# Side-chain changes in a nanobody directed at ComFB

## The starting design

The target was the competence protein ComFB from Paenibacillaceae, or possibly one domain of it, and the binder was a 115-residue nanobody.

Target sequence: MVRNLMEEIVKQCLDEMMGAQESLKGCDVKTQDDIMAIALNSLPPKYVSSLQGEMFIKAQAQQMKPEVYRELSLAAEKVLNYSRKSEFQQPSE

Starting nanobody: QVQLVESGGGLVQAGGSLRLSCAASGFTGIPLSSYWYRQAPGKEREWVAAIFSFPDLTEYADSVKGRFTISRDNAKNTVYLQMNSLKPEDTAVYYCYVFFRGGYWGQGTQVTVSA

The two are predicted to dock like this:
């Protein structure tokens, strides 16, 4: 079955960031999903269809993490700023 | 509650250096990200530099790469912009922007570079 391993890598990185970053502490599931969606749309997908392909991508995951964390940080800013903004400026976006 | 105060601006001769500071108060912990922007008269505000705390990563606009350095002192809750090899086109009001559960702007500090 074909699947995008970047989704798993991004989820792992977001969980690490939420454990380490006071700015992200206590994000609810909807906020996490919004952050992940924005980040995934900015990252190259890593499609795999076999165990061998999965092992190859996972072996490279540590080298991808700095870029993944960067995109998650930018995504979090968009989502959290939008939430703060929407308290006063409902759905013009 | 959150306040950002920039300082370190001024008049400097071309080729000189300045160090801008952005001291934050009203929160504890490390911001997710911090930025410097600048706005020259009659122009739109433009991004200059960014520092991310996860990962520990810095980024720069092409116009300042190799001349400017963004850094952070977590003990002082302060973000810096070291500006070297200044040019007249660097003349602007410099603003810090810090993200900690929300984004906050400083008031700006004037930098003027004379030929």
């Amino acid at each position: 079955m074909v699947r995008n391993l970047m989704e798993e890598i991004v989820k792992q990185c977001l969980d690490e960031m939420m454990g380490a970053q006071e700015s992200l502490k206590g994000c609810d599931v909807k906020t996490q999903d919004d952050i992940m969606a924005i980040a995934l749309n900015s990252l190259p997908p890593k499609y795999v269809s076999s165990l061998q392909g999965e092992m190859f991508i996972k072996a490279q995951a540590q080298q991808m993490k700095p870029e993944v964390y960067r995109e998650l940080s930018l995504a979090a800013e968009k989502v959290l700023n939008y939430s703060r903004k929407s308290e006063f400026q409902q759905p013009s976006e | 509650q959150v306040q950002l105060v920039e300082s370190g601006g001024g008049l400097v001769q071309a080729g000189g250096s300045l160090r801008l500071s952005c001291a934050a108060s009203g929160f504890t912990g490390i911001p997710l990200s911090s930025y410097w922007y600048r706005q020259a008269p009659g122009k739109e505000r433009e991004w200059v530099a960014a520092i991310f705390s996860f990962p520990d990563l810095t980024e720069y606009a092409d116009s300042v790469k190799g001349r400017f350095t963004i850094s952070r002192d977590n003990a002082k809750n302060t973000v810096y912009l070291q500006m070297n090899s200044l040019k007249p086109e660097d003349t602007a009001v410099y603003y810090c922007y810090v993200f900690f559960r929300g984004g906050y702007w400083g008031q700006g500090t004037q930098v003027t570079v004379s030929a």

Residues are numbered sequentially along each chain, without an antibody numbering scheme. All structures and outcomes were computed, so every verdict is a prediction and none comes from an assay.

The nanobody lay against a mostly helical surface. In CDR1, Ser33 and Tyr35 hydrogen-bonded to target Glu77. CDR2 placed Phe52, Phe54, Pro55 and Leu57 against the helices, while its Glu59 formed a salt bridge with target Arg70. CDR3 reached from the target's loop at Glu22 to its helical Asn81 and Arg84.

Each mutant was built on and compared with the reference, the best design up to that point.

## CDR2 and CDR3 against the helices

The first mutant combined F54L and L57I in CDR2. Phe54 had packed on target Met17, Ala20 and Tyr69, and Leu57 on target Arg70. Computed binding went down. The pose shifted, leaving Leu54 with only Tyr69 and putting Ile57 against target Pro66 and Tyr69. Leucine probably covered less of the helical surface than the ring had, although the two changes were not separated.

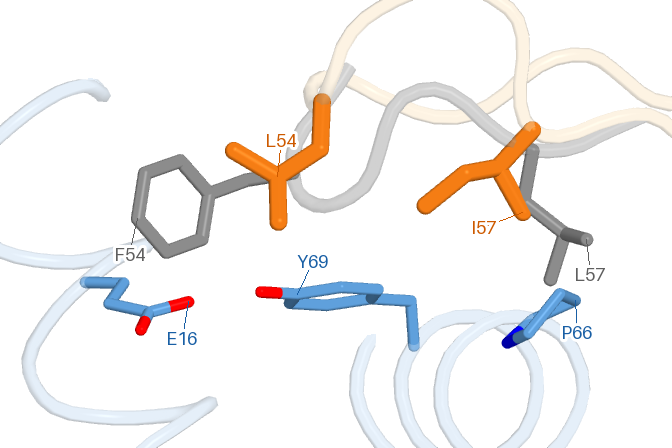
F54L and L57I with target Glu16, Pro66 and Tyr69, the old binder laid onto the new pose; in the close-ups, old side chains are gray, new ones orange and target residues blue. Here and below, any dashes link polar atoms that lie close in one sampled model; some don't hold up in repeat predictions, and the text doesn't count them.

F99I replaced the CDR3 ring that rested on target Glu77, Leu80 and Asn81. The change was predicted to be severely damaging, and the mutant had no reliable docked position. A shorter, β-branched side chain presumably could not span this stretch of helix as the flat ring did.

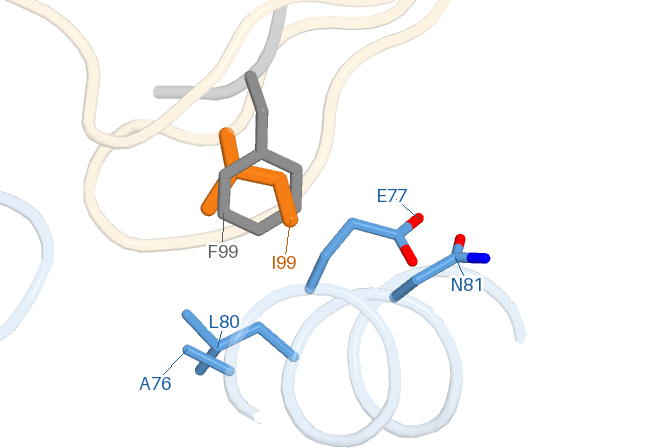
F99I with target Ala76, Glu77, Leu80 and Asn81.

G102R added a long side chain to CDR3 where glycine had only grazed target Asn81 and Arg84. Computed binding went up, and this mutant became the reference. Arg102 packed on target Arg84 and Phe88, and neighboring Arg101 gained a backbone hydrogen bond to target Ser23. The added contact may have outweighed the cost of placing a positive charge near Arg84.

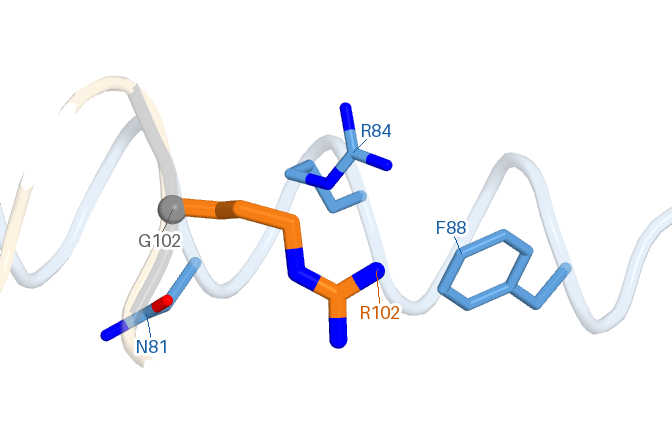
G102R with target Asn81, Arg84 and Phe88.

## The surface around target Ser73 and Glu77

P31V and S33D were made together in CDR1, where Pro31 had lain at the edge of target Gln21 and Ser33 had hydrogen-bonded to target Glu77. Computed binding fell sharply. No dependable pose emerged. Aspartate would have set one negative charge against another, a plausible cause, although removing the proline may also have altered the loop.

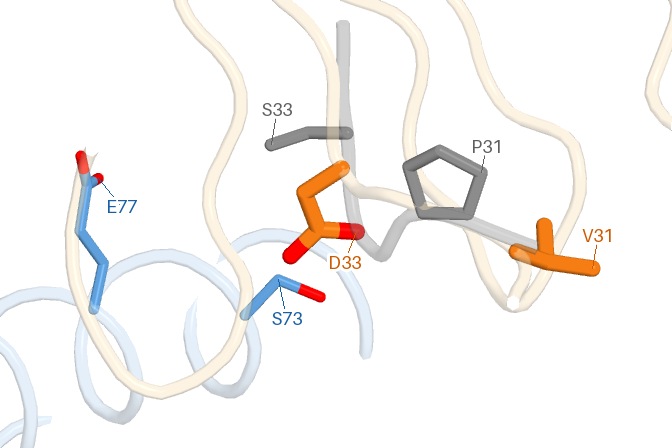
S33D and P31V with target Ser73 and Glu77.

F52I exchanged the CDR2 ring lying on target Ser73 and Leu74 for a branched aliphatic group. The prediction was of heavy damage. Ile52 touched target Arg70 and Ser73 but not Leu74, and binder Ser53 lost its hydrogen bond to target Gln21. Hydrophobicity alone was apparently insufficient without the reach of the ring.

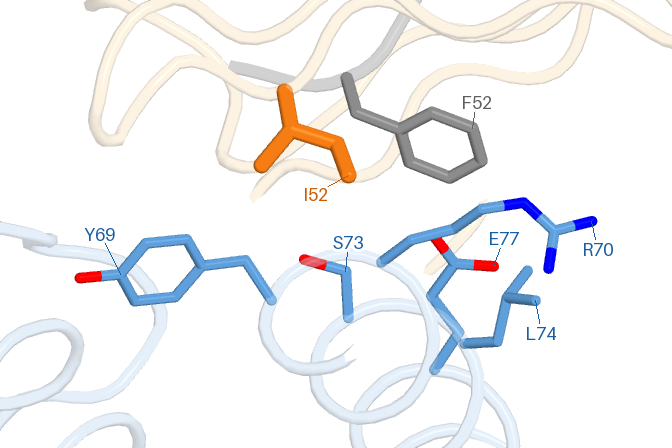
F52I with target Tyr69, Arg70, Ser73, Leu74 and Glu77.

## The helical face and the target's Glu22 loop

The next mutant carried P55V and F100K. In the reference, Pro55 of CDR2 packed on target Pro66 and Tyr69, and Phe100 of CDR3 on target Glu22. The pair was predicted to be damaging. Val55 kept the proline's partners, and Lys100 added a salt bridge to Glu22, while the bond from binder Ser53 to target Gln21 disappeared. An ion pair on a loop may have been worth less than the aromatic surface it replaced.

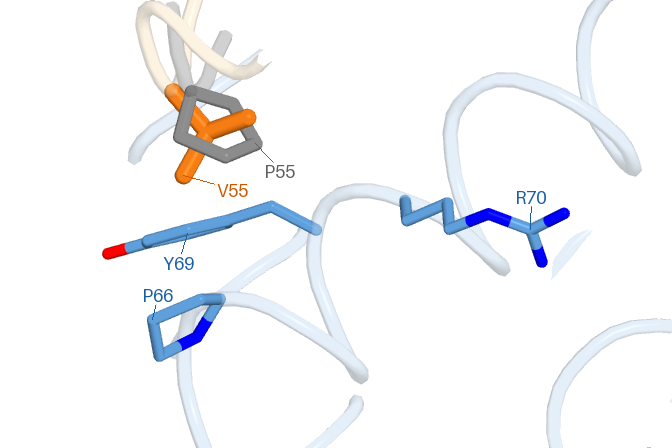
P55V with target Pro66, Tyr69 and Arg70.

S33R and P55G removed, respectively, the hydroxyl bonded to target Glu77 and the ring resting on target Pro66 and Tyr69. Computed binding went down steeply. Arg33 formed a salt bridge with Glu77 and packed on target Ser73 and Leu74, but Gly55 scarcely reached Tyr69. Binder Leu32, Tyr97 and Arg101 also lost contacts. Crowding by arginine, lost packing at glycine, or both could have overridden the complementary charge.

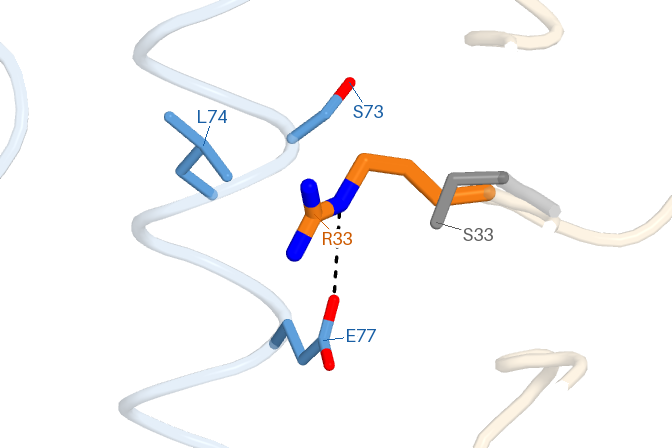
S33R with target Ser73, Leu74 and Glu77.

S33P altered only the CDR1 serine that hydrogen-bonded to target Glu77. This was predicted to be highly damaging, and the nanobody could not be placed with confidence. Proline has no hydrogen-bond donor and restricts the backbone, either of which could have disrupted the site.

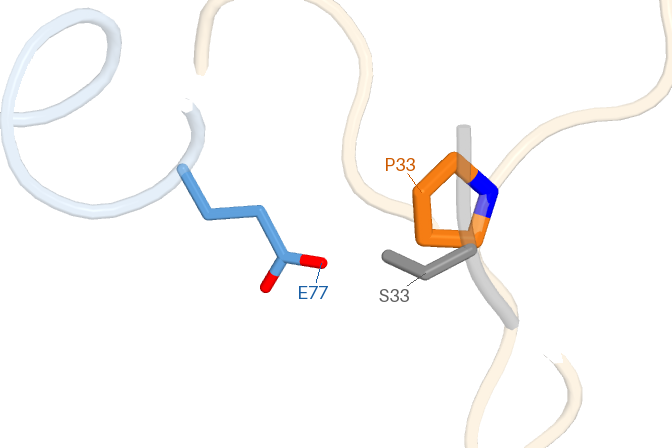
S33P with target Glu77, the mutant laid onto the reference pose.

F100G removed the CDR3 side chain that packed on target Glu22. Computed binding decreased. Gly100 only brushed target Ser23 and Leu80, and backbone hydrogen bonds from binder Arg101 to target Ser23 and from binder Gly103 to target Asn81 were lost. The ring may therefore have helped to shape CDR3 as well as providing contact.

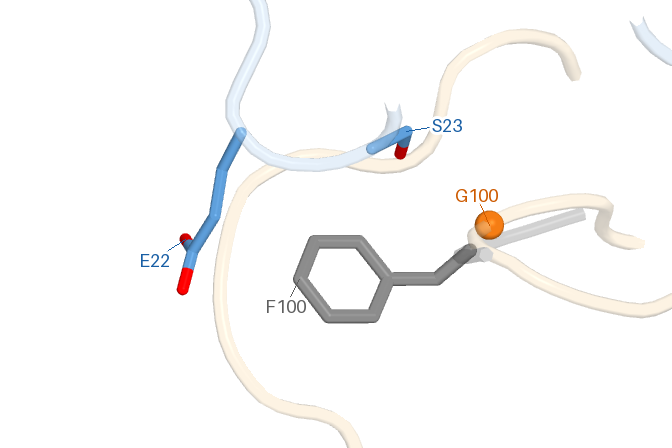
F100G with target Glu22 and Ser23.

S33P was then paired with R101H. Besides the bond from Ser33 to target Glu77, this involved Arg101 of CDR3, which packed on target Glu22 and Ser23, with a salt bridge to the former and a backbone hydrogen bond to the latter. A large drop in computed binding followed, again without a credible pose. Since S33P alone had done the same, the mutant revealed little about histidine.

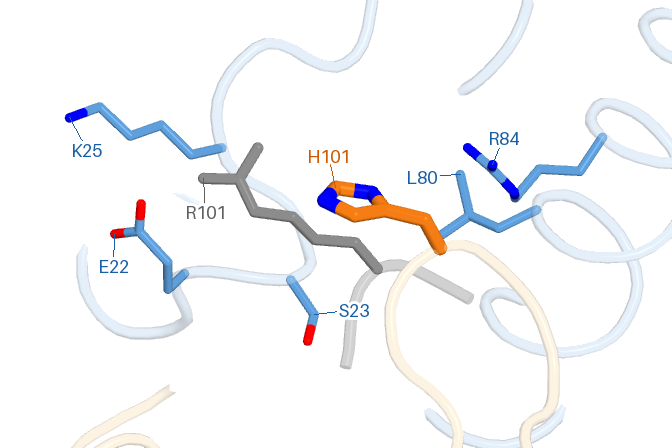
R101H with target Glu22, Ser23, Lys25, Leu80 and Arg84, the mutant laid onto the reference pose.

S33T was combined with T58I. Ser33 supplied the hydrogen bond to target Glu77, whereas Thr58 in CDR2 had no consistent target contact. The combination was predicted to be advantageous and became the reference. Thr33 retained the bond and also packed on Glu77, while Ile58 made no steady contact either. Binder Phe99 gained target Ser23, and binder Ser53 lost its bond to target Gln21. Threonine's extra methyl group offered a likely explanation, but an indirect contribution from Ile58 could not be excluded.

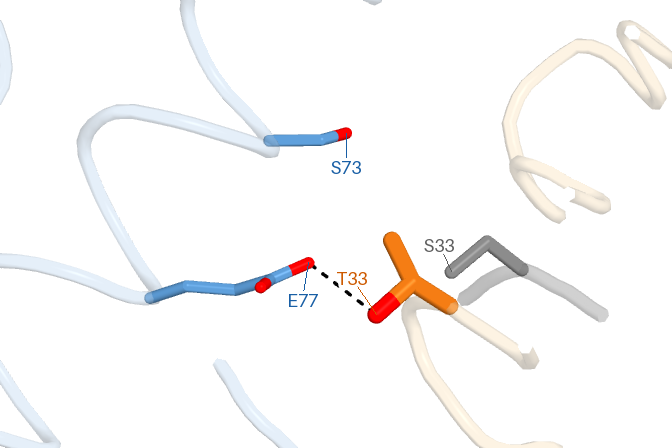
S33T with target Ser73 and Glu77.

## Binder positions 55 and 100

P55V was tested again, this time with F100Y. In the new reference, Pro55 packed only on target Tyr69, and Phe100 on target Glu22. Computed binding rose, and both changes were carried forward. Val55 reached target Pro66 as well as Tyr69, and Tyr100 stayed on Glu22. Binder Arg101 traded its salt bridge with Glu22 for a hydrogen bond to that residue's backbone. Because valine had also been present in the lysine mutant, the contrast suggested that position 100 preferred a ring, although the references differed and neither change was isolated.

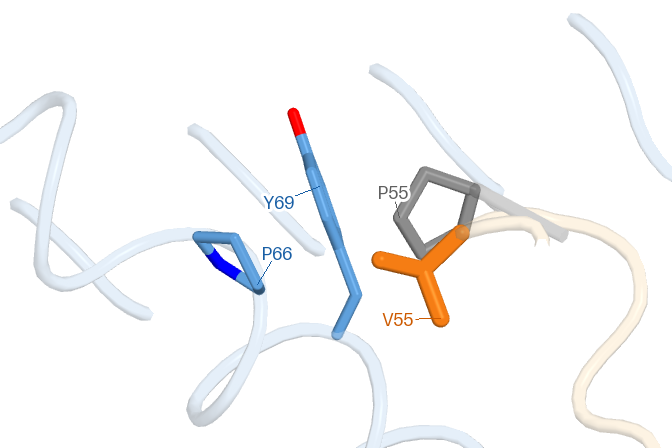
P55V with target Pro66 and Tyr69.

V55I and Y100I put isoleucine in place of both the valine on target Pro66 and Tyr69 and the tyrosine on target Glu22. Together they were predicted to be damaging. Ile55 kept the same partners. Ile100 no longer packed on Glu22 and made a backbone hydrogen bond to target Ser23, while binder Arg101 lost its own. Removal of the ring was the likelier cause, consistent with the lysine and glycine mutants.

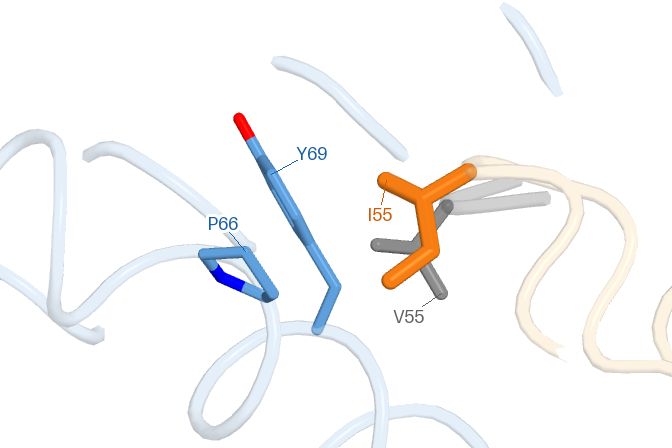
V55I with target Pro66 and Tyr69.

## Packing across the CDR loops

F52S and L57E introduced polar groups into CDR2, where Phe52 covered target Arg70, Ser73 and Leu74, and Leu57 lay on Arg70. Computed binding dropped greatly, and the docking became uncertain. Glutamate could in principle have paired with Arg70, but the loss of nonpolar packing probably dominated, given the earlier result with F52I.

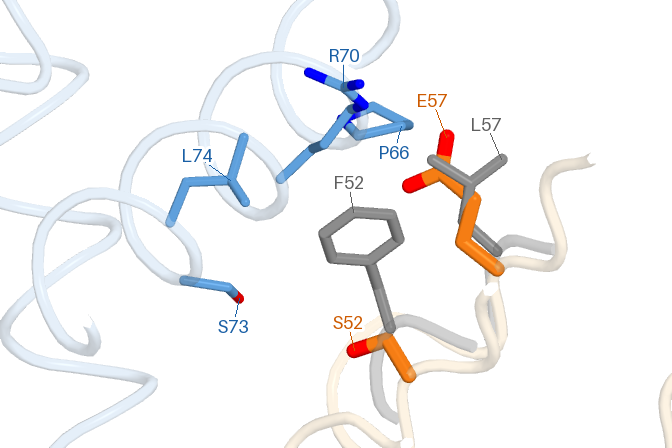
F52S and L57E with target Pro66, Arg70, Ser73 and Leu74, the mutant laid onto the reference pose.

Another mutant joined L32I in CDR1 with F54Y in CDR2. Leu32 had touched target Gln21 and Ser73, and Phe54 by now lay on target Glu16, Met17, Ala20, Gln21 and Tyr69. These changes were predicted to be strongly damaging. Ile32 left Gln21 for target Ser23 and Leu24, and Tyr54 lost Glu16. In CDR3, Tyr100 moved from target Glu22 to Ser23, and Arg101 lost its backbone bond to Ser23. The fit around the target loop seemed disturbed, but the contacts did not show which change was responsible.

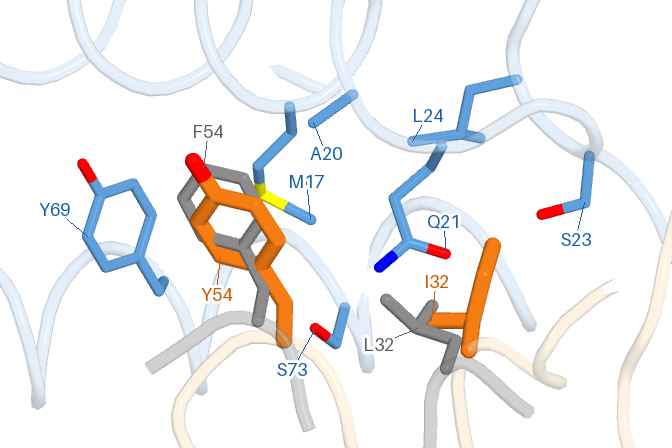
F54Y and L32I with target Met17, Ala20, Gln21, Ser23, Leu24, Tyr69 and Ser73.

T33G and Y100F removed the side chain that bonded to and packed on target Glu77 and took the hydroxyl from the ring on target Glu22. Computed binding went far down. Gly33 made only marginal contact with Glu77, whereas Phe100 still packed on Glu22 and binder Arg101 regained its salt bridge there. Phenylalanine had served at position 100 in earlier references, so glycine was the more probable cause.

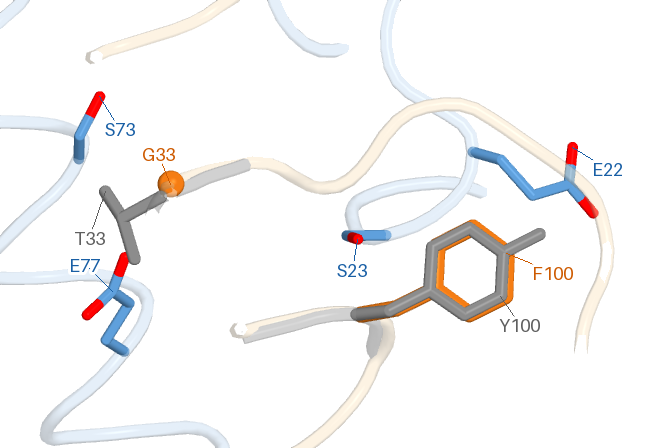
Y100F and T33G with target Glu22, Ser23, Ser73 and Glu77.

F54I changed only the CDR2 ring spanning target Glu16, Met17, Ala20, Gln21 and Tyr69. It was predicted to be damaging. Ile54 retained just Met17 and Tyr69. As with leucine, the smaller aliphatic group appeared unable to fill this broad site.

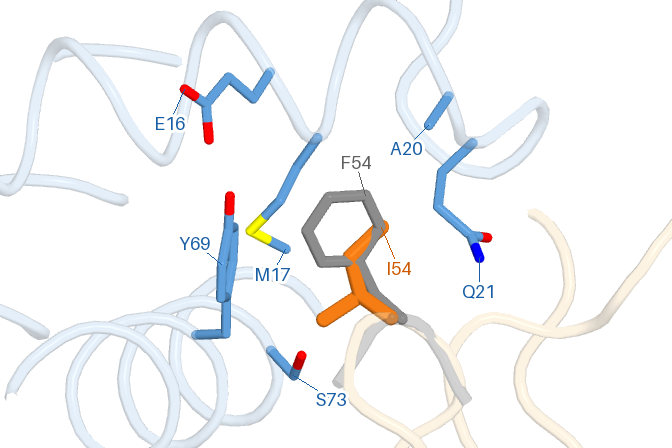
F54I with target Glu16, Met17, Ala20, Gln21, Tyr69 and Ser73.

R101H was also made on its own. Arg101 of CDR3 had hydrogen-bonded to the backbone of target Glu22, packed on target Ser23, and made backbone hydrogen bonds with Ser23 and with the like-charged target Arg84. Computed binding declined. His101 packed on Glu22 and Ser23 but kept only the hydrogen bond to Arg84, and binder Phe99 lost Ser23. Histidine probably lacked the length and donor groups to engage the loop as arginine had.

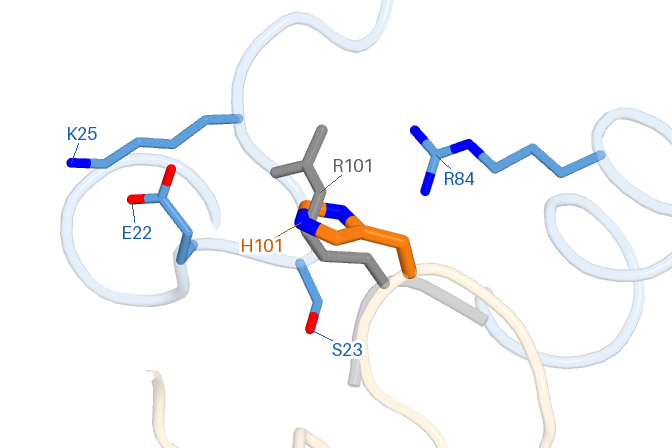
R101H with target Glu22, Ser23, Lys25 and Arg84.

## The resulting design

The best design overall carried S33T, P55V, T58I, F100Y and G102R. Its computed binding was far above that of the starting nanobody, and its interface was predicted with moderate confidence. The Arg102 contacts seen when that change was introduced were not evident in this model, so the basis of its benefit remained uncertain.

Final nanobody: QVQLVESGGGLVQAGGSLRLSCAASGFTGIPLTSYWYRQAPGKEREWVAAIFSFVDLIEYADSVKGRFTISRDNAKNTVYLQMNSLKPEDTAVYYCYVFYRRGYWGQGTQVTVSA

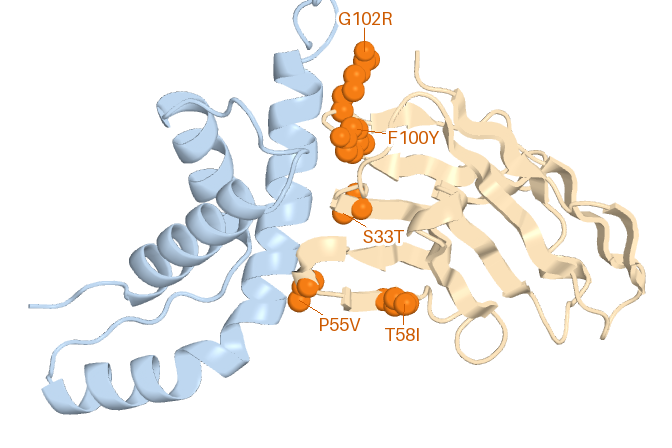
The final complex, with the target in pale blue, the binder in pale orange and the side chains that differ from the start as orange spheres.

## What the target wants from a binder

The predictions favored aromatic packing on the target's helices: phenylalanine at binder position 52 over Arg70, Ser73 and Leu74, at 54 over Met17, Ala20 and Tyr69, and at 99 over Glu77, Leu80 and Asn81. Isoleucine alone lowered computed binding at each position, most severely at 52 and 99.

Target Glu77 was best served by a small hydroxyl-bearing residue at binder position 33, with threonine in the best design. Near the target's Glu22 loop, the predictions favored a ring at binder position 100 and arginine at 101. Arginine was preferred to glycine at 102, and valine at 55 suited target Pro66 and Tyr69. Binder Tyr35, Glu59 and Tyr97 made polar contacts with target Glu77, Arg70 and Asn81, respectively, but were never varied.

The predictions argued against proline at 33 and, from paired changes only, against aspartate, arginine or glycine there and against replacing Leu32 or Leu57. They also discouraged giving up a close-fitting side chain for a charge pair, since both mutants that introduced a salt-bridging residue had lower computed binding.